Side-chain chemistry at the interface of an antibody Fv with an InsO family transposase

A surface that mixes exposed hydrocarbon with charged and polar groups sets a binder competing tasks. Burying nonpolar side chains is favorable, but any polar group buried along with them loses its water and needs a new partner. The site studied here, on a transposase InsO family protein from Paracoccaceae, posed this problem across helix, strand and loop. The sequence used may represent one domain of the protein.

Target sequence: MVLPDGPNQRWSLDFVSDALTDGRRFRILAVVDDFSRENLVLVADTSLSGHRVARELDKVTAERGMPKTIVSDNVLCAE

Starting antibody Fv: VH: QVQLQQPGAELVKPGASVKLSCKASGYVFTVSYMHWVKQRPGRGLEWIGRIFPWIGQTAYNEKFKSKATLTVDKPSSTAYMALSSLTSADSAVYYCARTDIFSPDEHLYWGQGTTLTVSS VL: QAVVTQESALTTSPGETVTLTCRSSTGAVTTGNYANWVQEKPDHLFTGLIGGTSYRSPGVPARFSGSLIGDKAALTITGGQTEDEAIYFCALRYSSIWVFGGGTKLTVL

In silico complex, binder last:
């Protein structure tokens, strides 16, 4: 796997589902810069809507600038 | 609620180019994948590619890399597919379809398709 | 390029259970292929049924289920109904691209 040669070249976007001790489910949005390994976004919520994700992505790009690419292990039906 | 609006038909001449549109509403356009699919009579479905509108990142079926170009206009929530150097083999119904990047519990939502006819 | 193969046609009756299969030319279908099942009804009405092998889309009747059986992806309709007469497509992901099968015409008599 070829790593990028500097920050803000490639961001990895990941979604993780997990359960609270009371059985409710929550989702985690993680965005990592593949060069620096920095967690640019790490948000956990029981409701992680498209509006929330759009806000978090807009917020981080306002602070850091736009990446050249985003990598996500996504499907026709998101997992 | 989710709607993908496509023109019903397009008629073009061989050798020309066309830009097919897909106007989205009822969801957050920028953070969902938009896919494009080709259906010829009796030949099933072919996946052309997809775009992530927030950054404009694309992935293509190799068969279509020299034929199709996917773009978006974020302010109008509209996805586009440009098809170049049209031949009769490009005559088909073309669908846009949306997937959510978060969860498999949202179903794939399809547009009604645009019938493209390439004819002399 | 991978080829995804489905039965061309199947016939069932109301109340019967029918299983549609989806085979990959590259080997066994795994959860890493994120099998999707899509229903096409007349006038090009497409409905996503199953994603990620087994996840039913919201609003899809419980009689539709997805699984892996042997080396294939499978769509099982338990207690099929007359409105289930349709064409069913599977799609498999290979890395970042998707390949559709040829579709199965299901007739319910």

All structures and outcomes described here were computed, by predicting each complex and assessing its interface, and none was measured. Binder residues carry the prefix VH or VL and are numbered sequentially along each chain; residues without a prefix belong to the target. At each step, a script made one or more replacements in the working design, the best found up to that point. The first working design was the starting Fv, which the model could not place on the target with confidence.

The first step combined VL Tyr34Met in CDR-L1 with VL Tyr55Arg in CDR-L2, and left the Fv about as likely to bind, by the model. One aromatic ring gave way to a flexible thioether and the other to a positive charge. The placement was uncertain both before and after, so no contacts could be assigned, and the starting design was retained.

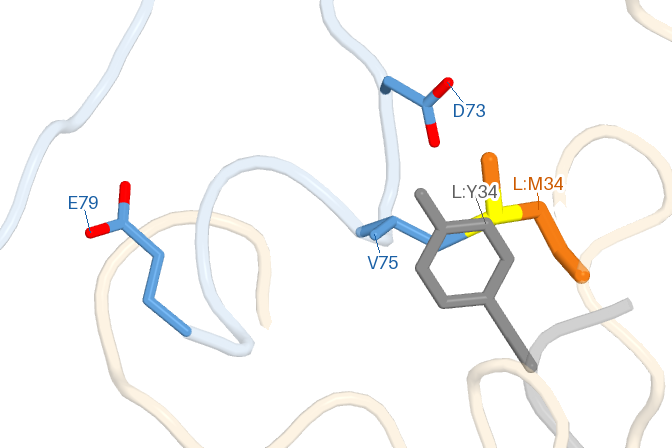
VL Tyr34Met near Asp73, Val75 and Glu79, with the old side chain in gray, the new one in orange and target residues in blue. In every panel, a dashed line is a polar contact in that particular model; the discussion ignores those that don't recur across predictions.

VH Ser103Glu, in CDR-H3, made no appreciable difference to the predicted likelihood of binding. The glutamate only grazed Arg27. Although the charges were complementary, no salt bridge appeared, and the replacement was set aside.

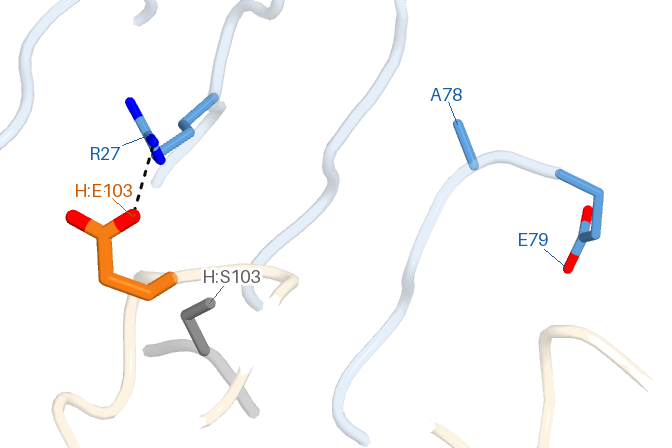
VH Ser103Glu with Arg27, Ala78 and Glu79.

With VH Glu106Gln, also in CDR-H3, the model again found binding about as likely as before. The replacement removed a negative charge while preserving size, and the new amide made only marginal contact with Val75. The working design stayed as it was.

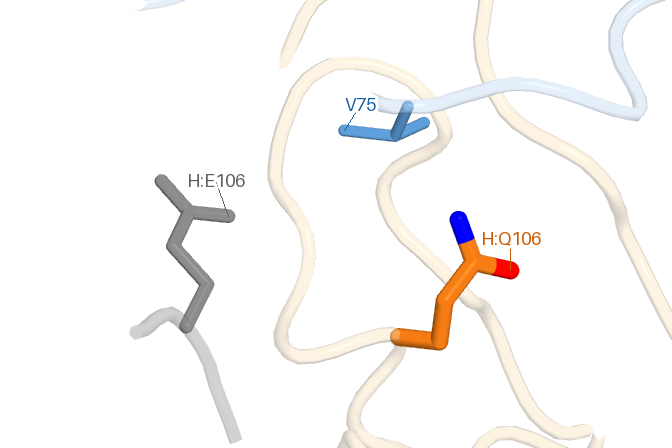
VH Glu106Gln beside Val75, with the old binder laid onto the new pose.

The next step brought together VH Phe102Ile and VH Asp105Arg in CDR-H3 and VL Gly51Tyr in the framework, and the model judged the result more likely to bind. Where there had been no reliable placement, VH Ile102 now rested against Phe15, Ser49 and Val53, and its backbone hydrogen-bonded to Arg27. A branched hydrocarbon is a plausible partner for this largely nonpolar patch. Neither VH Arg105 nor VL Tyr51 touched the target consistently, but they may have influenced loop shape or overall charge, so the gain could not be assigned to the isoleucine alone. All three were carried forward.

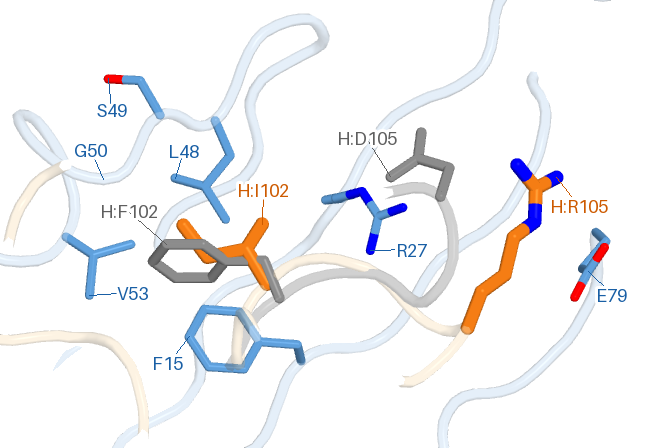
VH Phe102Ile and VH Asp105Arg with Phe15, Arg27, Ser49 and Val53.

VH Val28Ile in CDR-H1, made with VH Ile102Val and VH Ser103Arg, yielded a design predicted to be less likely to bind. Previously, VH Val28 had lain against Gly50 and His51 of the helix, VH Ile102 had occupied its patch, and VH Ser103 had brushed Arg27. The variant could no longer be placed with confidence. Crowding at the helix, a shorter reach toward Phe15 and repulsion from Arg27 were all possible causes, and the set was discarded.

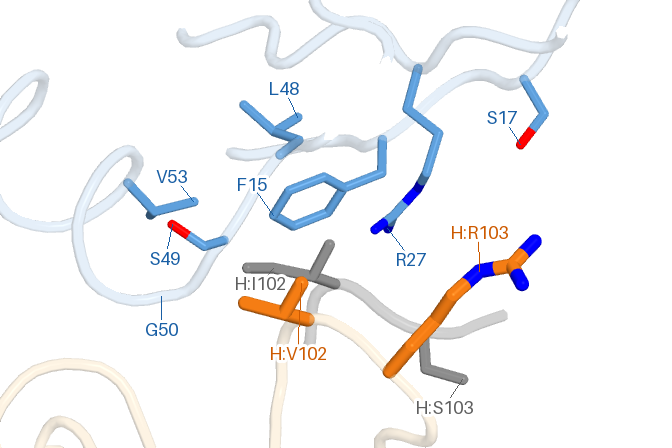
VH Ile102Val and VH Ser103Arg with Phe15, Arg27, Ser49 and Val53.

After VH Tyr33Arg, in CDR-H1, binding was predicted to be neither more nor less likely. The tyrosine had scarcely reached Ser72, whereas the arginine hydrogen-bonded to it and formed a salt bridge with Asp73. VH Phe52 and VH Ile55 also gained contact with Ile70. However, VH Trp54 lost its hydrogen bond to Asp58, VH Ile55 left Pro67, and VH Ile102 left Ser49. The gains and losses appeared to cancel, and the tyrosine was kept.

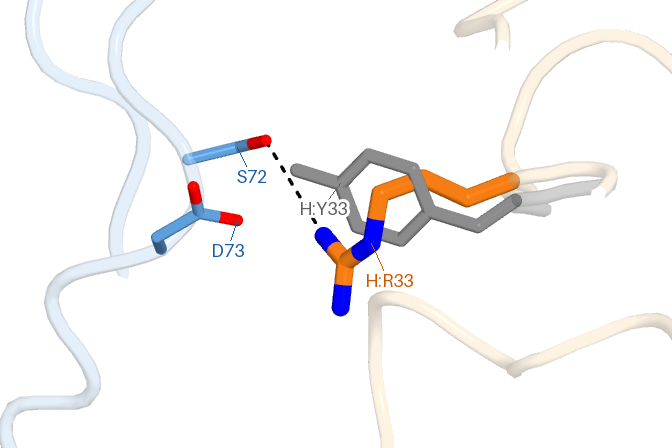
VH Tyr33Arg with Ser72 and Asp73.

VH Trp54Tyr, in CDR-H2, made the Fv more likely to bind, by the model. The tryptophan had covered Leu57, Thr61, Met66 and Ile70 while hydrogen-bonding to Asp58. The smaller tyrosine still lay against Leu57 and Met66, but it formed hydrogen bonds with the side chains of Asp58 and Thr61 and with the backbone of Leu57 and Asp58. Alongside it, VH Ile55 came into contact with Ile70. A phenol offers a nonpolar ring and a hydroxyl that can both donate and accept, which probably suited the mixed character of this part of the helix. The replacement entered the working design.

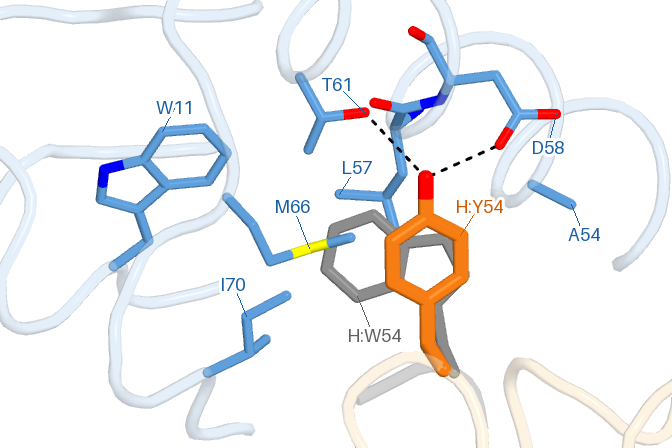
VH Trp54Tyr among Leu57, Asp58, Thr61, Met66 and Ile70.

Pairing VH Gln57Leu in CDR-H2 with VL Tyr34Gln left the design far less likely to bind in the model. VH Gln57 had rested on Thr69 and hydrogen-bonded to the backbone of Ile70; leucine touched Ile70 but had no polar group with which to keep that bond. VL Tyr34 had bonded to the backbone of Asn74 and covered Leu76, whereas its successor merely skimmed Val75. Both positions thus gave up bonds to the target's main chain. Their shares of the loss could not be separated, and neither replacement was adopted.

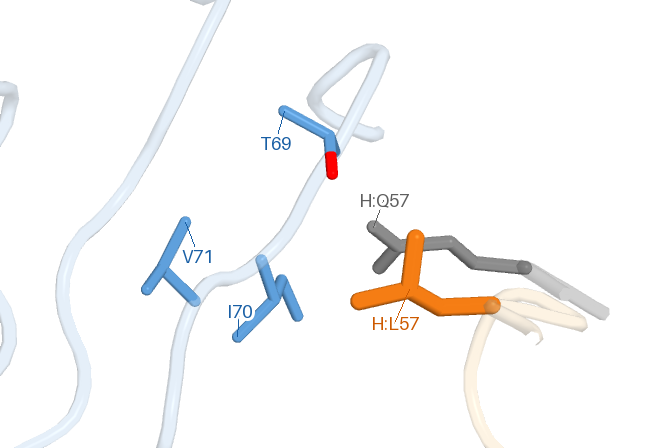
VH Gln57Leu with Thr69, Ile70 and Val71.

The model found the Fv more likely to bind after VH Tyr33Leu. In the working design the tyrosine had by now acquired a hydrogen bond to the backbone of Ser72. Leucine surrendered it and settled against Val75 and Leu76 as the binder shifted on the target. VH Phe52 reached Leu76, VH Ile101 reached Val75 and VL Arg93 bonded to the backbone of Asn74, while VH Ile55 lost Met66. The compact aliphatic side chain apparently allowed several binder loops to gather around the target's nonpolar loop residues. It was carried forward.

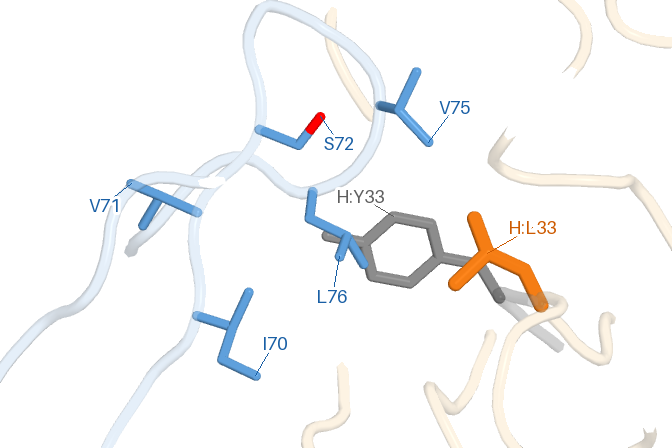
VH Tyr33Leu with Ser72, Val75 and Leu76.

VH Ile55Val in CDR-H2 was then combined with VH Glu106Gln, and the pair made binding more likely, by the model. The shorter valine kept contact with Ile70 and gave up Thr69. VH Glu106 had only grazed Val75, but the glutamine hydrogen-bonded to Asn74. Elsewhere, VH Tyr54 gained packing against Thr61 and VL Ser96 against Leu76, while VH Ile101 lost Phe15. The same glutamine had made no difference in the starting design, so it may have needed a settled interface to find its partner, although the valine could equally have supplied the gain. Both were kept.

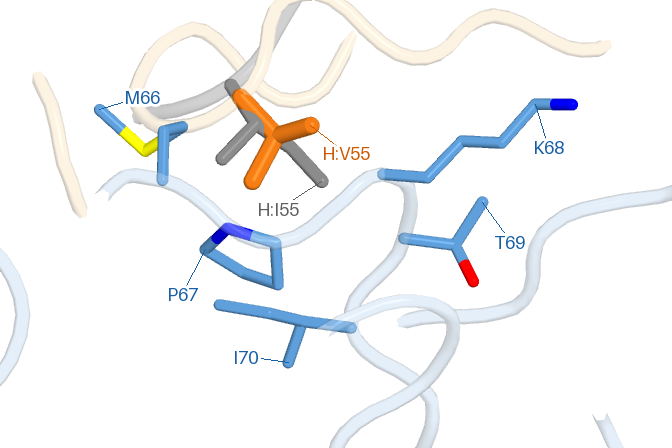
VH Ile55Val with Met66, Thr69 and Ile70.

A variant carrying VH Gln57Asn, VH Ile102Gly and VH Arg105Asp was predicted to be far less likely to bind. The asparagine preserved the glutamine's contacts with Thr69 and Ile70, and VH position 105 remained without a steady partner. Glycine retained the backbone bond to Arg27 but had no side chain to cover Phe15 and Val53. VH Ile101 also moved from Val75 to Leu13, and VL Ser96 lost Leu76. The vacated patch and a more flexible CDR-H3 offered the readiest explanation, though the other replacements could have contributed. None was retained.

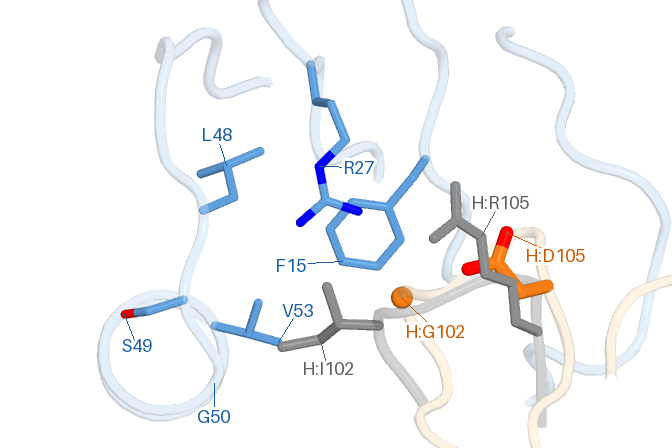
VH Ile102Gly and VH Arg105Asp with Phe15, Arg27 and Val53.

VH Leu33Phe, made alone, rendered the design far less likely to bind, by the model. The leucine had lain against Val75, whereas the phenylalanine found no lasting contact. VH Ile101 again exchanged Val75 for Leu13 and VL Ser96 lost Leu76, while VH Val55 gained Met66 and Pro67. Hydrophobicity alone seemed insufficient here: the rigid ring probably fitted poorly, and it lacked the hydroxyl that had given tyrosine a polar alternative. Leucine stayed.

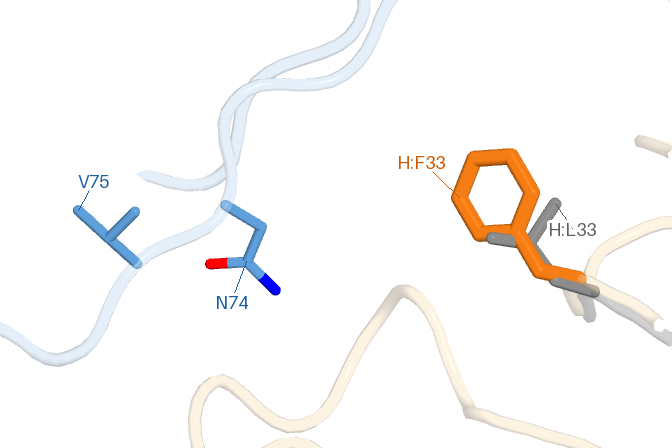
VH Leu33Phe with Asn74 and Val75.

With VH Gln57His, the model rated binding less likely. Histidine kept contact with Thr69 and added Cys77 and Ala78, and VH Val55 reached Met66, but the hydrogen bond to the backbone of Ile70 disappeared. This single replacement suggested that pairing with the strand's backbone was worth more than the extra packing, and glutamine was retained.

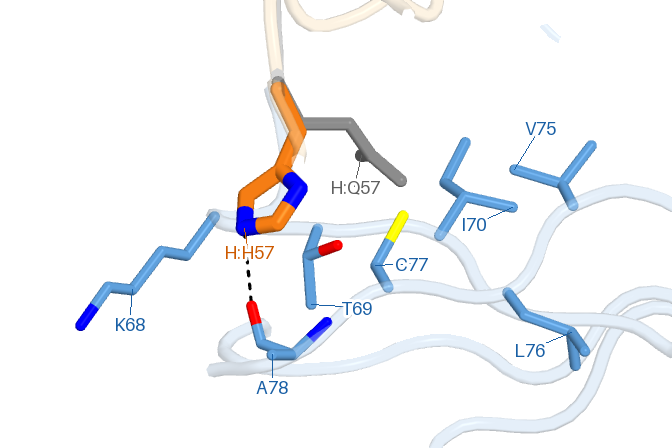
VH Gln57His with Thr69, Ile70, Cys77 and Ala78.

VH Leu33Met together with VL Ser96Lys, in CDR-L3, gave an Fv that was less likely to bind in the model. Methionine touched Val75 as leucine had, and lysine touched Leu76 as serine had, so the contacts did not explain the decline. Longer, more flexible side chains may have cost more to order. The pair was dropped.

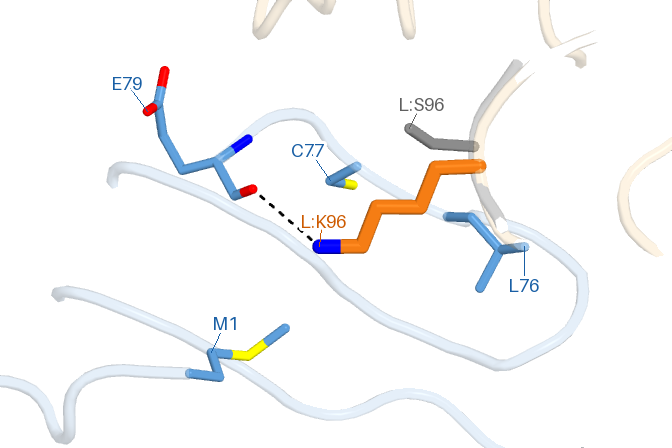
VL Ser96Lys with Leu76, Cys77 and Glu79.

Binding was also predicted to be less likely with VH Ile102Asp. The aspartate formed a salt bridge with Arg27 and still touched Phe15, but the isoleucine's contact with Val53 and the backbone bond to Arg27 were lost. VH Ile101 gained Leu13, and VL Ser96 lost Leu76. The ion pair probably failed to repay the cost of placing a carboxylate against a nonpolar patch, and isoleucine remained.

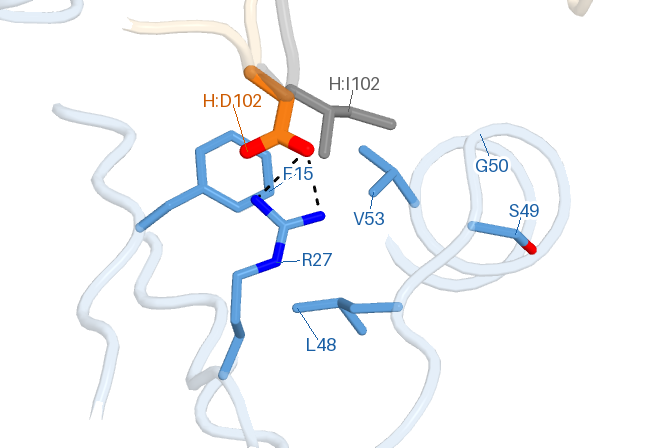
VH Ile102Asp with Phe15, Arg27 and Val53.

VH Val28Gln, VH Arg50Ile in CDR-H2 and VH Gln106His together made the design less likely to bind, by the model. VH position 28 still met Gly50 and His51, and VH position 50 still met Leu76. The histidine, however, lay against Asn74 without the glutamine's hydrogen bond. VH Gln57 gained a bond to the backbone of Leu76, and VH Ala59 gained contact with that residue. The lost bond to Asn74 may have mattered, but its effect was not isolated, and the working design was unchanged.

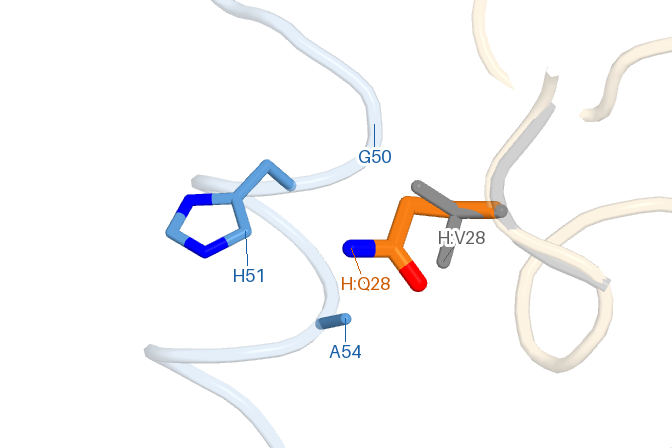
VH Val28Gln with Gly50, His51 and Ala54.

The best design overall was therefore the one reached by adding VH Ile55Val and VH Glu106Gln. It also carried VH Tyr33Leu, VH Trp54Tyr, VH Phe102Ile, VH Asp105Arg and VL Gly51Tyr. By the model it was far more likely to bind than the starting Fv, and its interface was predicted with confidence.

Final Fv: VH: QVQLQQPGAELVKPGASVKLSCKASGYVFTVSLMHWVKQRPGRGLEWIGRIFPYVGQTAYNEKFKSKATLTVDKPSSTAYMALSSLTSADSAVYYCARTDIISPRQHLYWGQGTTLTVSS VL: QAVVTQESALTTSPGETVTLTCRSSTGAVTTGNYANWVQEKPDHLFTGLIYGTSYRSPGVPARFSGSLIGDKAALTITGGQTEDEAIYFCALRYSSIWVFGGGTKLTVL

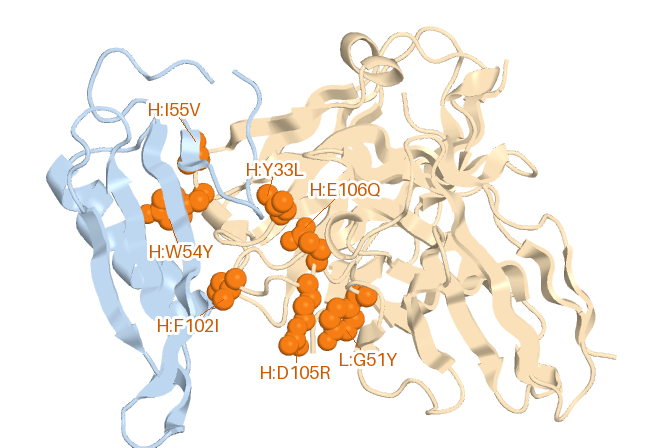
The whole final complex, with the target in pale blue, the binder in pale orange and side chains that differ from the start as orange spheres.

Taken together, the predictions favored compact hydrocarbon on the target's nonpolar patches and neutral hydrogen-bonding groups around them. Single replacements supported leucine at VH 33 against Val75, isoleucine at VH 102 against Phe15 and Val53, tyrosine at VH 54 beside Leu57, Asp58 and Thr61, and glutamine at VH 57 to meet the backbone of Ile70. Less directly supported were VH Val28 and VH Val31 on the helix, VH Phe52 and VH Val55 over Ile70, and VH Arg50 and VL Ser96 against Leu76. Asn74 drew hydrogen bonds from VH Gln106 and the backbone of VH Ile101 and VH Ser103, while VL Arg93 bonded to the backbone of Asp73. The predictions argued against an aromatic ring at VH 33, a negative charge or probably a missing side chain at VH 102, and trading the backbone hydrogen bond at VH 57 for more packing. Salt bridges introduced to Asp73 or Arg27 came at the expense of other contacts, and neither brought a predicted gain.